Target, a Streptomyces resolvase/invertase-type recombinase catalytic domain-containing protein: MRRRKLTFGLYADAEGLARVRSLVEDAVASGGARITTMSERPAADAYDFLAAQWAVEHPGQSSGARQPIELRVRLLCSLRTRRSLRKAVIEALCPEGTAPHTCHVPWSAA

Starting binder, a nanobody numbered sequentially: DVQLVESGGGLVQAGGSLRLSCAASGFTFSRDLYYWGRQAPGKGREWVSGIRPGTGSIAYASSVKGRFTISRDNAKNTLYLQMNNLKPEDTALYYCAKFSRDYENNEYWGQGTQVTVSS

This is the structural model for those sequences.
């Protein structure tokens, strides 16, 4: 069990952010990991391109209160578990994964 | 490897036009989001225009809508930005970028081409 970090760039409003936080918590509850911190910051400096993704994927729709956000999750887990958690959150958020699709919460993950 | 090389920048008078090109190599062109961004001195990056080639969906930032046109030539694997009615506030380093949803979901971007609009 080592300290590890997951970083998500999100284009989210309060509801979208709450959904992603809940997905992370649910994934960790399956076992093998503990969250030590989960924090967010406004991140237009790093993730402005997610606004472009929203605009292209949702023509004619307002983005509402969405903004670029960085969500950092610090964990105690194995490397294998970190990879599994990251994959589980992405799959729950966008079931097509890397395939082209319309995404209600545009994301980037590291 | 993905490579993006911008060209076509320069010095132009306000009201003038420029056409930027972005030559792309090392990737499959049809699945990803492509866009132009810019960075003015002392400011953060901002997106300018994007295109999803599979659907032909196009979007523009409000500051450039009606003045800029994004397009793509699949045969040349090249992305274009036609910039008309340029203003001094359009002065920036312009870069093209590709957003990929592969394992690391990294943004890929070029070195940029400088556009300077004099009043």
């Amino acid at each position: 069990m080592r300290r590890r970090k997951l970083t998500f760039g999100l284009y989210a409003d309060a509801e979208g952010l709450a959904r992603v936080r809940s997905l992370v918590e649910d994934a960790v509850a399956s076992g093998g990991a503990r969250i030590t911190t989960m924090s967010e910051r406004p991140a237009a400096d790093a993730y402005d391109f997610l606004a472009a993704q929203w605009a292209v994927e949702h023509p004619g729709q307002s983005s509402g209160a969405r903004q670029p956000i960085e969500l950092r999750v610090r964990l105690l887990c194995s490397l294998r578990t970190r990879r599994s958690l990251r994959k589980a959150v992405i799959e729950a958020l966008c079931p097509e994964g890397t395939a082209p699709h319309t995404c209600h919460v545009p994301w980037s993950a590291a | 490897d993905v490579q993006l090389v911008e060209s076509g920048g320069g010095l132009v008078q306000a009201g003038g036009s420029l056409r930027l090109s972005c030559a792309a190599s090392g990737f499959t062109f049809s699945r990803d989001l492509y866009y132009w961004g810019r960075q003015a001195p002392g400011k953060g990056r901002e997106w300018v225009s994007g295109i999803r080639p599979g659907t032909g969906s196009i979007a523009y930032a409000s500051s450039v809508k009606g003045r800029f046109t994004i397009s793509r030539d699949n045969a040349k694997n090249t992305l274009y930005l036609q910039m008309n009615n340029l203003k001094p506030e359009d002065t920036a380093l312009y870069y093209c970028a590709k957003f990929s949803r592969d394992y690391e979901n990294n943004e890929y971007w070029g070195q940029g081409t400088q556009v300077t609009v004099s009043s």

All structures and binding outcomes here were computed, not measured.

## Trial 1: Positions 33, 103 and 107

The binder swaps were Leu33→Ile, Tyr103→Pro and Glu107→Met. Leu33 had touched target Gln53 and Val56, Tyr103's backbone had hydrogen-bonded to target Arg86, and Glu107 had rested on target Phe49.

This variant's predicted affinity was higher, making it the best design so far. Those contacts persisted, while Ile33 added target Glu57 and Pro103 added target Ile90. Methionine may suit an aromatic neighbour better than charged glutamate, though no swap was tested alone.

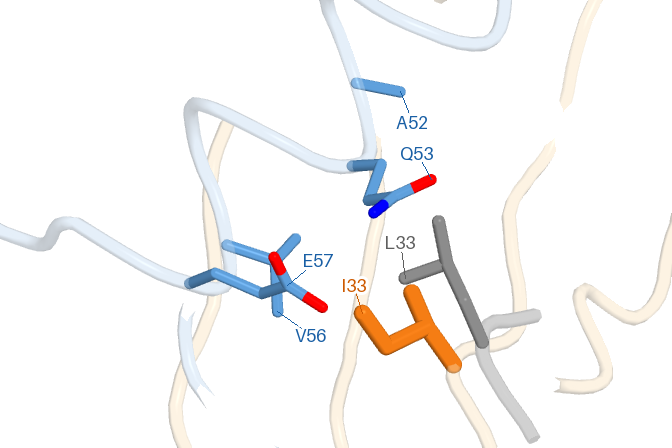
Leu33→Ile (old side chain gray, new orange) beside target Gln53, Val56 and Glu57 (blue). Throughout, dashed lines are the polar contacts of just the one model drawn; a bond that most other predictions lack is treated as absent in the text.

## Trial 2: Position 50

Gly50→Ile enlarged a binder residue that only grazed target Val56. Our model suggested that recognition was essentially unaffected, and the swap was dropped. Ile50 met target Ala52, Gln53 and Val56, but binder Ile33 lost target Val56 and Glu57, perhaps cancelling the gain.

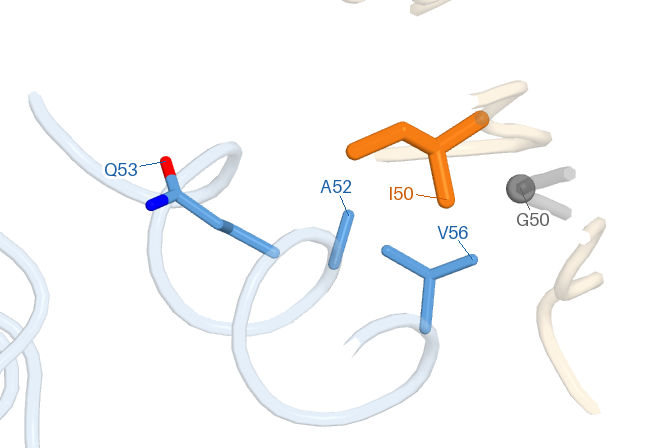
Gly50→Ile beside target Ala52, Gln53 and Val56.

## Trial 3: Positions 53 and 99

Pro53→Ile accompanied Phe99→Trp. Binder Pro53 had no lasting contact, while Phe99 lay against target Phe49 and Gln53.

As a result of these swaps, predicted affinity increased, and both were kept. Ile53 made no lasting contact either. Trp99 packed against target Gln53 and Trp107, hydrogen-bonding to the former and to the latter's backbone. Its larger ring, with an NH donor, plausibly suited this partly polar site.

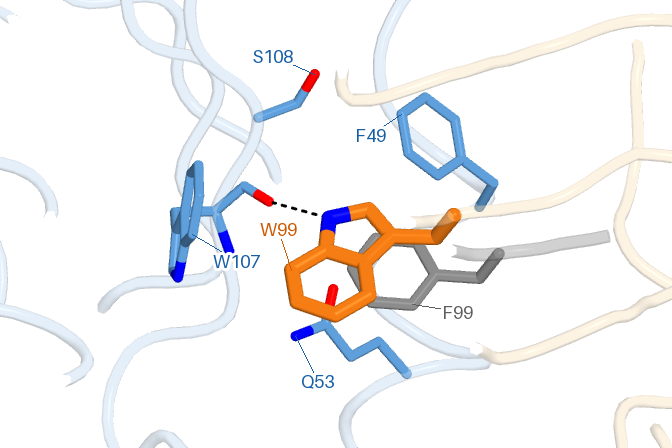
Phe99→Trp beside target Phe49, Gln53 and Trp107.

## Trial 4: Position 50

Gly50→Ile again replaced the glycine skimming target Val56, now with Trp99 present. Predicted affinity was lower than for the best design so far. Ile50 made the same contacts as before, but binder Ile33 and Ser57 lost interactions with target Val56, suggesting crowding.

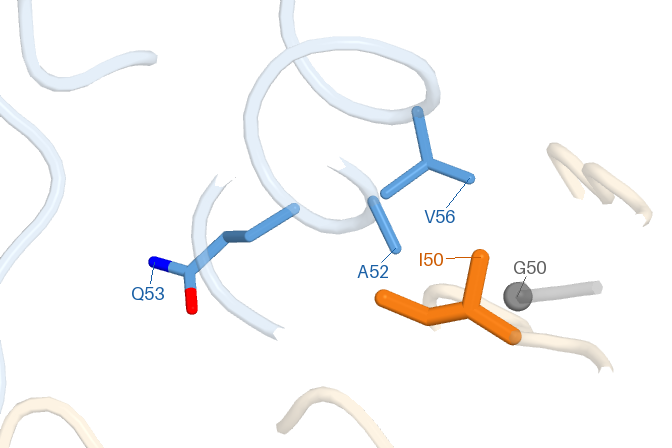
Gly50→Ile near target Ala52, Gln53 and Val56.

## Trial 5: Position 99

Trp99→Leu removed the ring spanning target Gln53 and Trp107. Our model suggested that this hindered recognition. Leu99 touched only target Gln53 and made neither hydrogen bond, so it was probably too small and nonpolar.

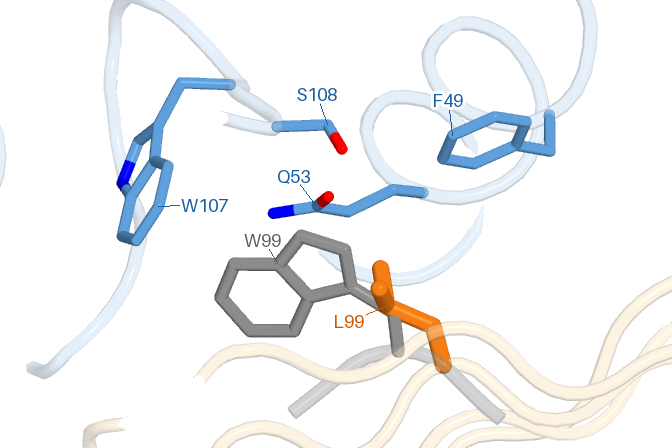
Trp99→Leu beside target Gln53 and Trp107.

## Trial 6: Position 99

Trp99→Phe restored the original residue where tryptophan had engaged target Gln53 and Trp107. As a result, predicted affinity decreased. Phe99 touched target Phe49, Leu50 and Gln53 without hydrogen bonds. Since binder Ile53 remained, this isolated tryptophan's advantage: an aromatic ring alone seemed insufficient.

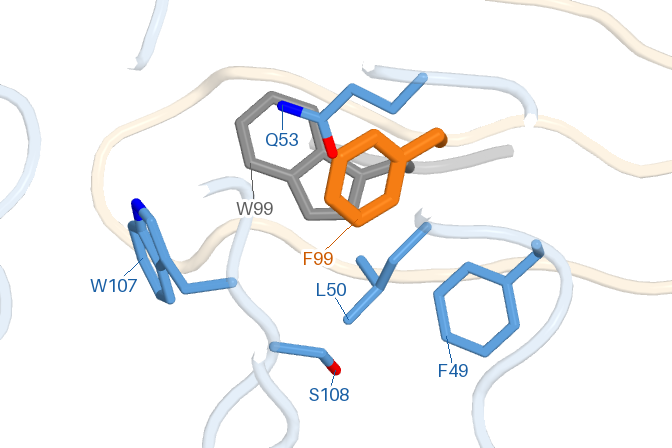
Trp99→Phe beside target Phe49, Leu50, Gln53 and Trp107.

## Trial 7: Positions 31, 52 and 99

Arg31→Asn and Arg52→Leu joined Trp99→Phe. Arg31 had touched target His101, Arg52 had formed a salt bridge with target Glu57, and Trp99 had held target Gln53 and Trp107.

The variant's predicted affinity was lower. Asn31 hydrogen-bonded to target Thr98's backbone, Leu52 touched only target Val56, and Phe99 missed target Trp107. Losing tryptophan could explain the decline, leaving the other swaps' effects unclear.

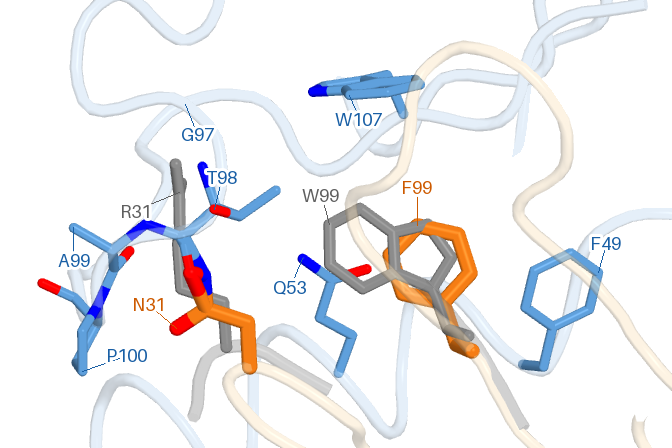
Trp99→Phe and Arg31→Asn with target Phe49, Gln53, Thr98 and Trp107.

## Trial 8: Positions 31 and 103

Arg31→His and Pro103→Ala altered residues contacting target His101 and Arg86, respectively. Our model suggested that the pair hindered recognition. His31 moved to target Thr98, while Ala103 kept the backbone hydrogen bond. The cost may have been indirect, as binder Trp99 and Arg101 lost bonds to the target backbone.

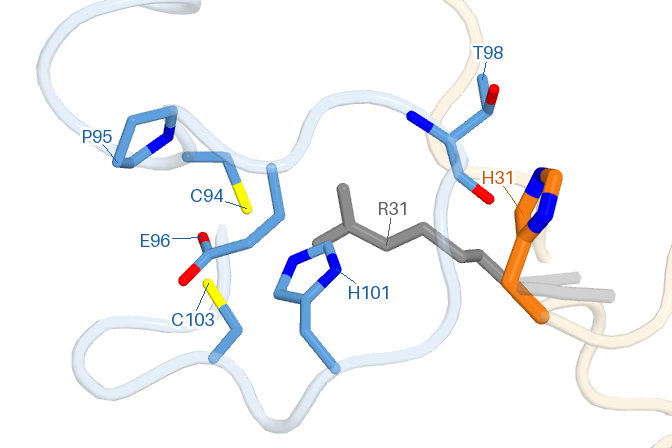
Arg31→His beside target Thr98 and His101.

## Trial 9: Positions 35, 57 and 104

The swaps were Tyr35→Ile, Ser57→Arg and Glu104→Ala. Tyr35 had touched target Phe49, Ser57 had hydrogen-bonded to target Val56's backbone, and Glu104 had brushed target Arg86.

After these swaps, predicted affinity held, and none was kept. Ile35 met target Ala52 and Arg57 met target Pro59, possibly offsetting the lost contacts.

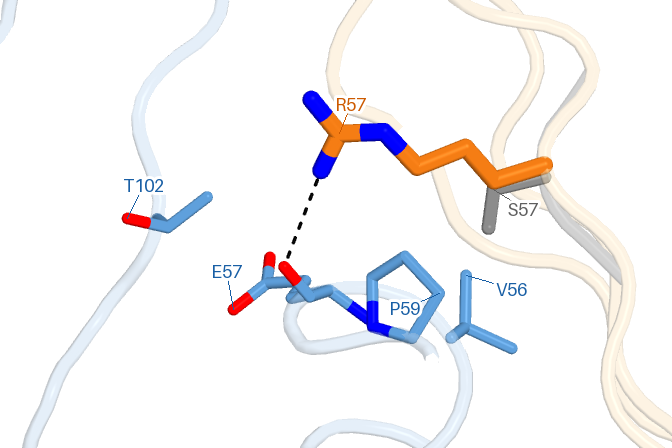
Ser57→Arg beside target Val56 and Pro59.

## Trial 10: Positions 50 and 99

Gly50→Met and Trp99→Tyr replaced the glycine near target Val56 and the ring on target Gln53 and Trp107. Predicted affinity was far lower than for the best design so far.

Met50 touched target Ala52, Gln53 and Val56. Tyr99 kept the hydrogen bond to target Trp107's backbone but lost that to target Gln53. Binder Tyr35 and Trp47 also lost interactions, suggesting a poorer fit along the target helix.

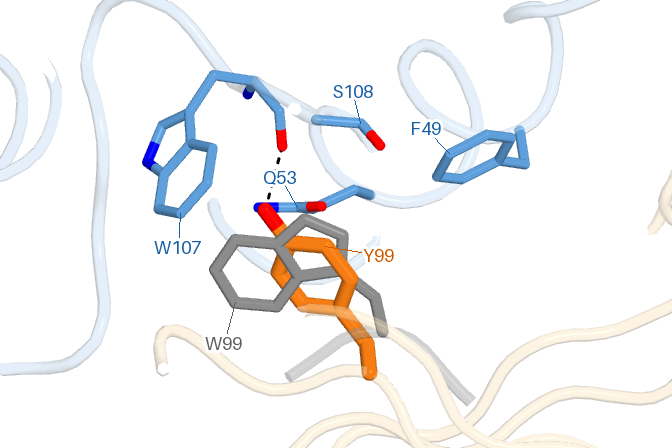
Trp99→Tyr beside target Gln53 and Trp107.

## Trial 11: Positions 99, 104 and 106

Trp99→Tyr came with Glu104→Gln and Asn106→Tyr. Trp99 had held target Gln53 and Trp107, Glu104 had grazed target Arg86, and Asn106 had contacted the target strand from Trp107 to Ala109.

Our model suggested that these swaps greatly hindered recognition. Gln104's backbone bonded to target Arg86, but Tyr106 lost the strand and Tyr99 lacked the bond to target Gln53. The two losses may have compounded.

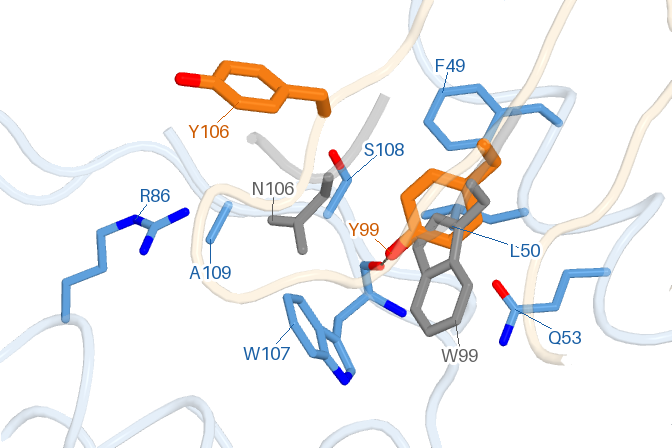
Trp99→Tyr and Asn106→Tyr with target Gln53, Trp107, Ser108 and Ala109.

## Trial 12: Positions 35, 50 and 58

This trial combined Tyr35→Ile, Gly50→Val and Ile58→Glu. Tyr35 had rested on target Phe49, while the others skimmed target Val56. As a result of the swaps, predicted affinity decreased. Ile35 and Val50 both reached target Ala52, but Trp99 lost its bond to target Trp107's backbone, which perhaps outweighed the extra packing.

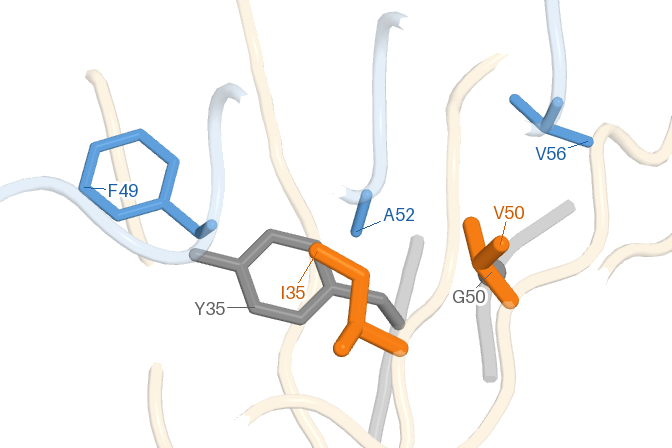
Tyr35→Ile and Gly50→Val with target Phe49, Ala52 and Val56.

## Trial 13: Positions 57 and 106

Ser57→Ala and Asn106→Met replaced side chains hydrogen-bonded to the target backbone at Val56 and Ala109, respectively. This variant's predicted affinity was lower. The binder shifted, Ala57 only brushed target Val56, and Met106 found no stable partner. Neither nonpolar side chain could supply those bonds, a likely cause.

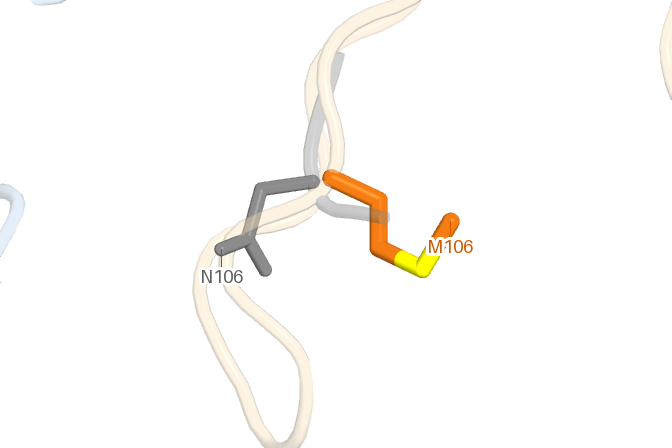
Asn106→Met, with the old binder overlaid on the new pose and no target residue close enough to draw.

## Trial 14: Position 52

Arg52→Leu was tried alone. Arginine had packed against target Val56 and Glu57, forming a salt bridge with the latter and a hydrogen bond to target His101's backbone.

Our model suggested that the swap enhanced recognition, and this became the best design so far. Leu52 kept the packing without either polar interaction, and binder Arg101 gained packing against target Cys94. Arginine's bonds may not have repaid the cost of stripping water from its charge.

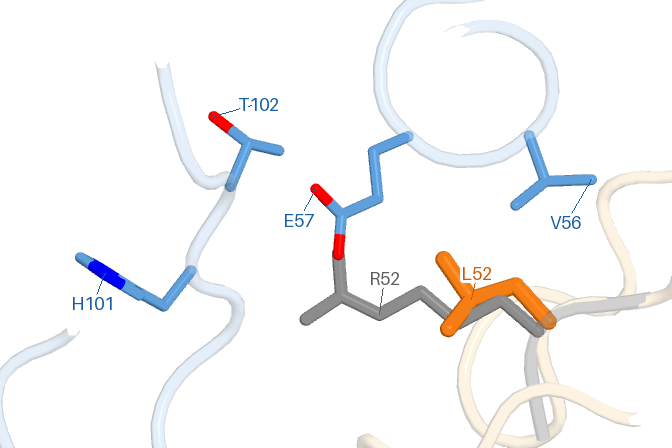
Arg52→Leu beside target Val56, Glu57 and His101.

## Trial 15: Positions 50, 100 and 105

Gly50→Ile, near target Val56, joined Ser100→Val and Asn105→Ser, at positions without lasting contacts. With these swaps, predicted affinity held, and none was retained. The binder shifted and Ile50 met target Ala52, Gln53 and Val56, but Ile33 lost target Val56 and Glu57, apparently an even trade.

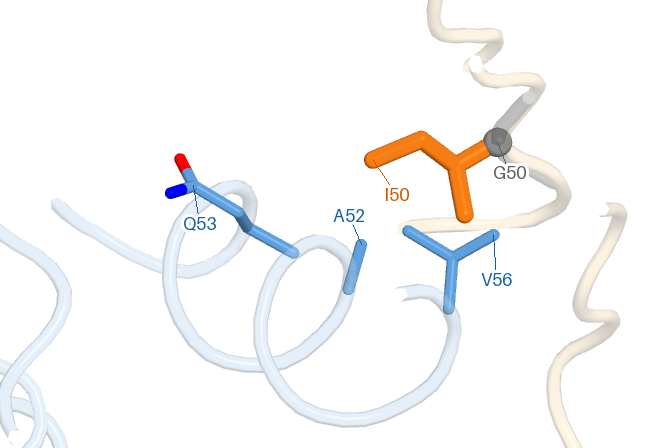
Gly50→Ile with target Ala52, Gln53 and Val56.

## Trial 16: Positions 50 and 100

Gly50→Ile and Ser100→Val again replaced the glycine grazing target Val56 and the unengaged serine. Predicted affinity was similar to that of the best design so far, which stood. The same shift and contact trade appeared, suggesting that binder position 105 had mattered little.

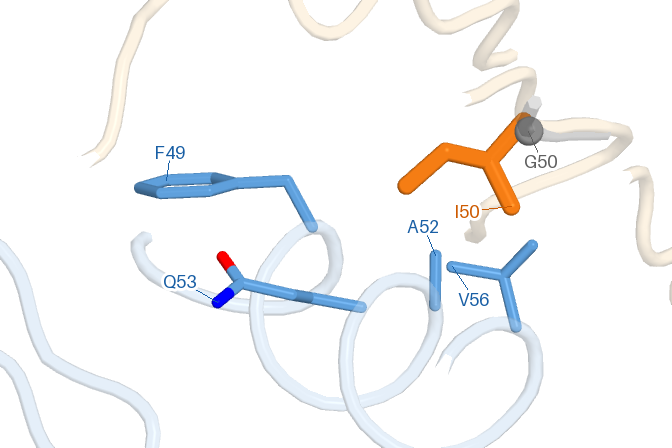
Gly50→Ile with target Phe49, Ala52, Gln53 and Val56.

## Trial 17: Position 34

Tyr34→Met changed a binder residue with no persistent target contact. Our model suggested that it severely hindered recognition. Met34 made none either, so its contacts did not explain the result. Binder Trp47, Leu52 and Ser57 lost packing, hinting that tyrosine supported the binding surface from within.

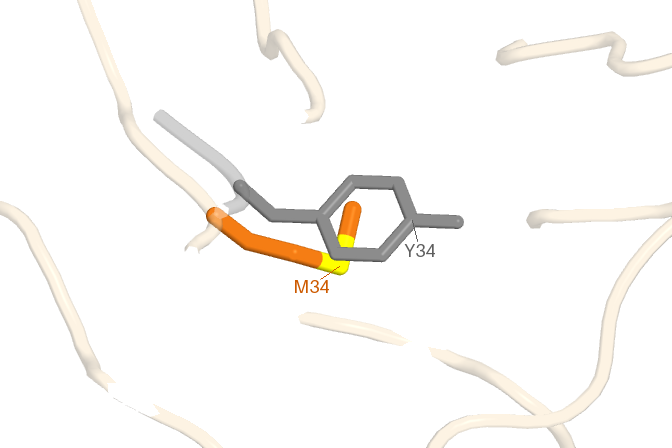
Tyr34→Met, with no target residue close enough to draw.

## Trial 18: Position 106

Asn106→Pro removed packing against target Trp107 and Ser108, and hydrogen bonds to target Ser108 and Ala109. As a result, predicted affinity decreased. Pro106 made no lasting contact and the binder shifted, consistent with asparagine anchoring the loop to this strand.

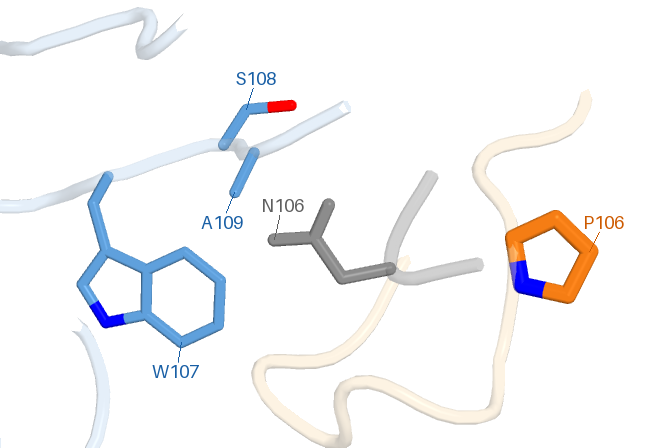
Asn106→Pro beside target Trp107, Ser108 and Ala109.

## What the predictions favored

The overall best design came from trial 14: DVQLVESGGGLVQAGGSLRLSCAASGFTFSRDIYYWGRQAPGKGREWVSGILIGTGSIAYASSVKGRFTISRDNAKNTLYLQMNNLKPEDTALYYCAKWSRDPENNMYWGQGTQVTVSS

It carried Leu33→Ile, Arg52→Leu, Pro53→Ile, Phe99→Trp, Tyr103→Pro and Glu107→Met. Its predicted binding was far better than the starting design's, with moderate confidence in the modelled interface.

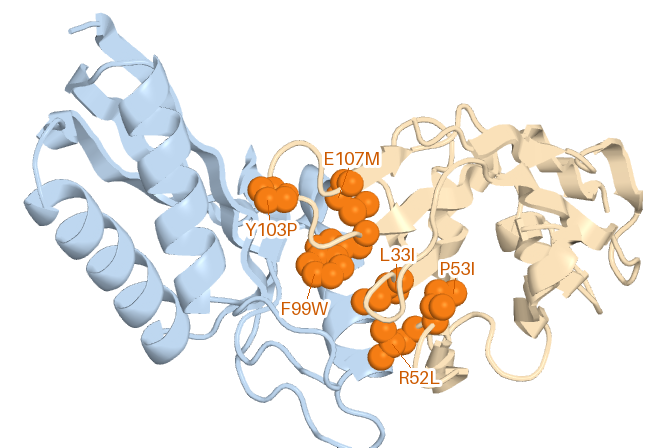
The final complex, with the target pale blue, the binder pale orange and the changed side chains as orange spheres.

Along the target helix, the predictions favored largely hydrophobic packing: binder Ile33 and Leu52 on target Val56 and Glu57, Tyr35 and Met107 on target Phe49, and Trp47 on target Asp48 and Ala52. At the target strand, they favored side chains that both packed and hydrogen-bonded, namely binder Trp99 and Asn106. Binder Arg31, Ser57 and Arg101 added bonds to the target backbone, and Arg101 paired with target Glu96.

The predictions argued against smaller residues at binder position 99, giving up asparagine's bonds at 106, and replacing Tyr34 with methionine. Added bulk at position 50 made new contacts, but no design carrying it improved predicted binding.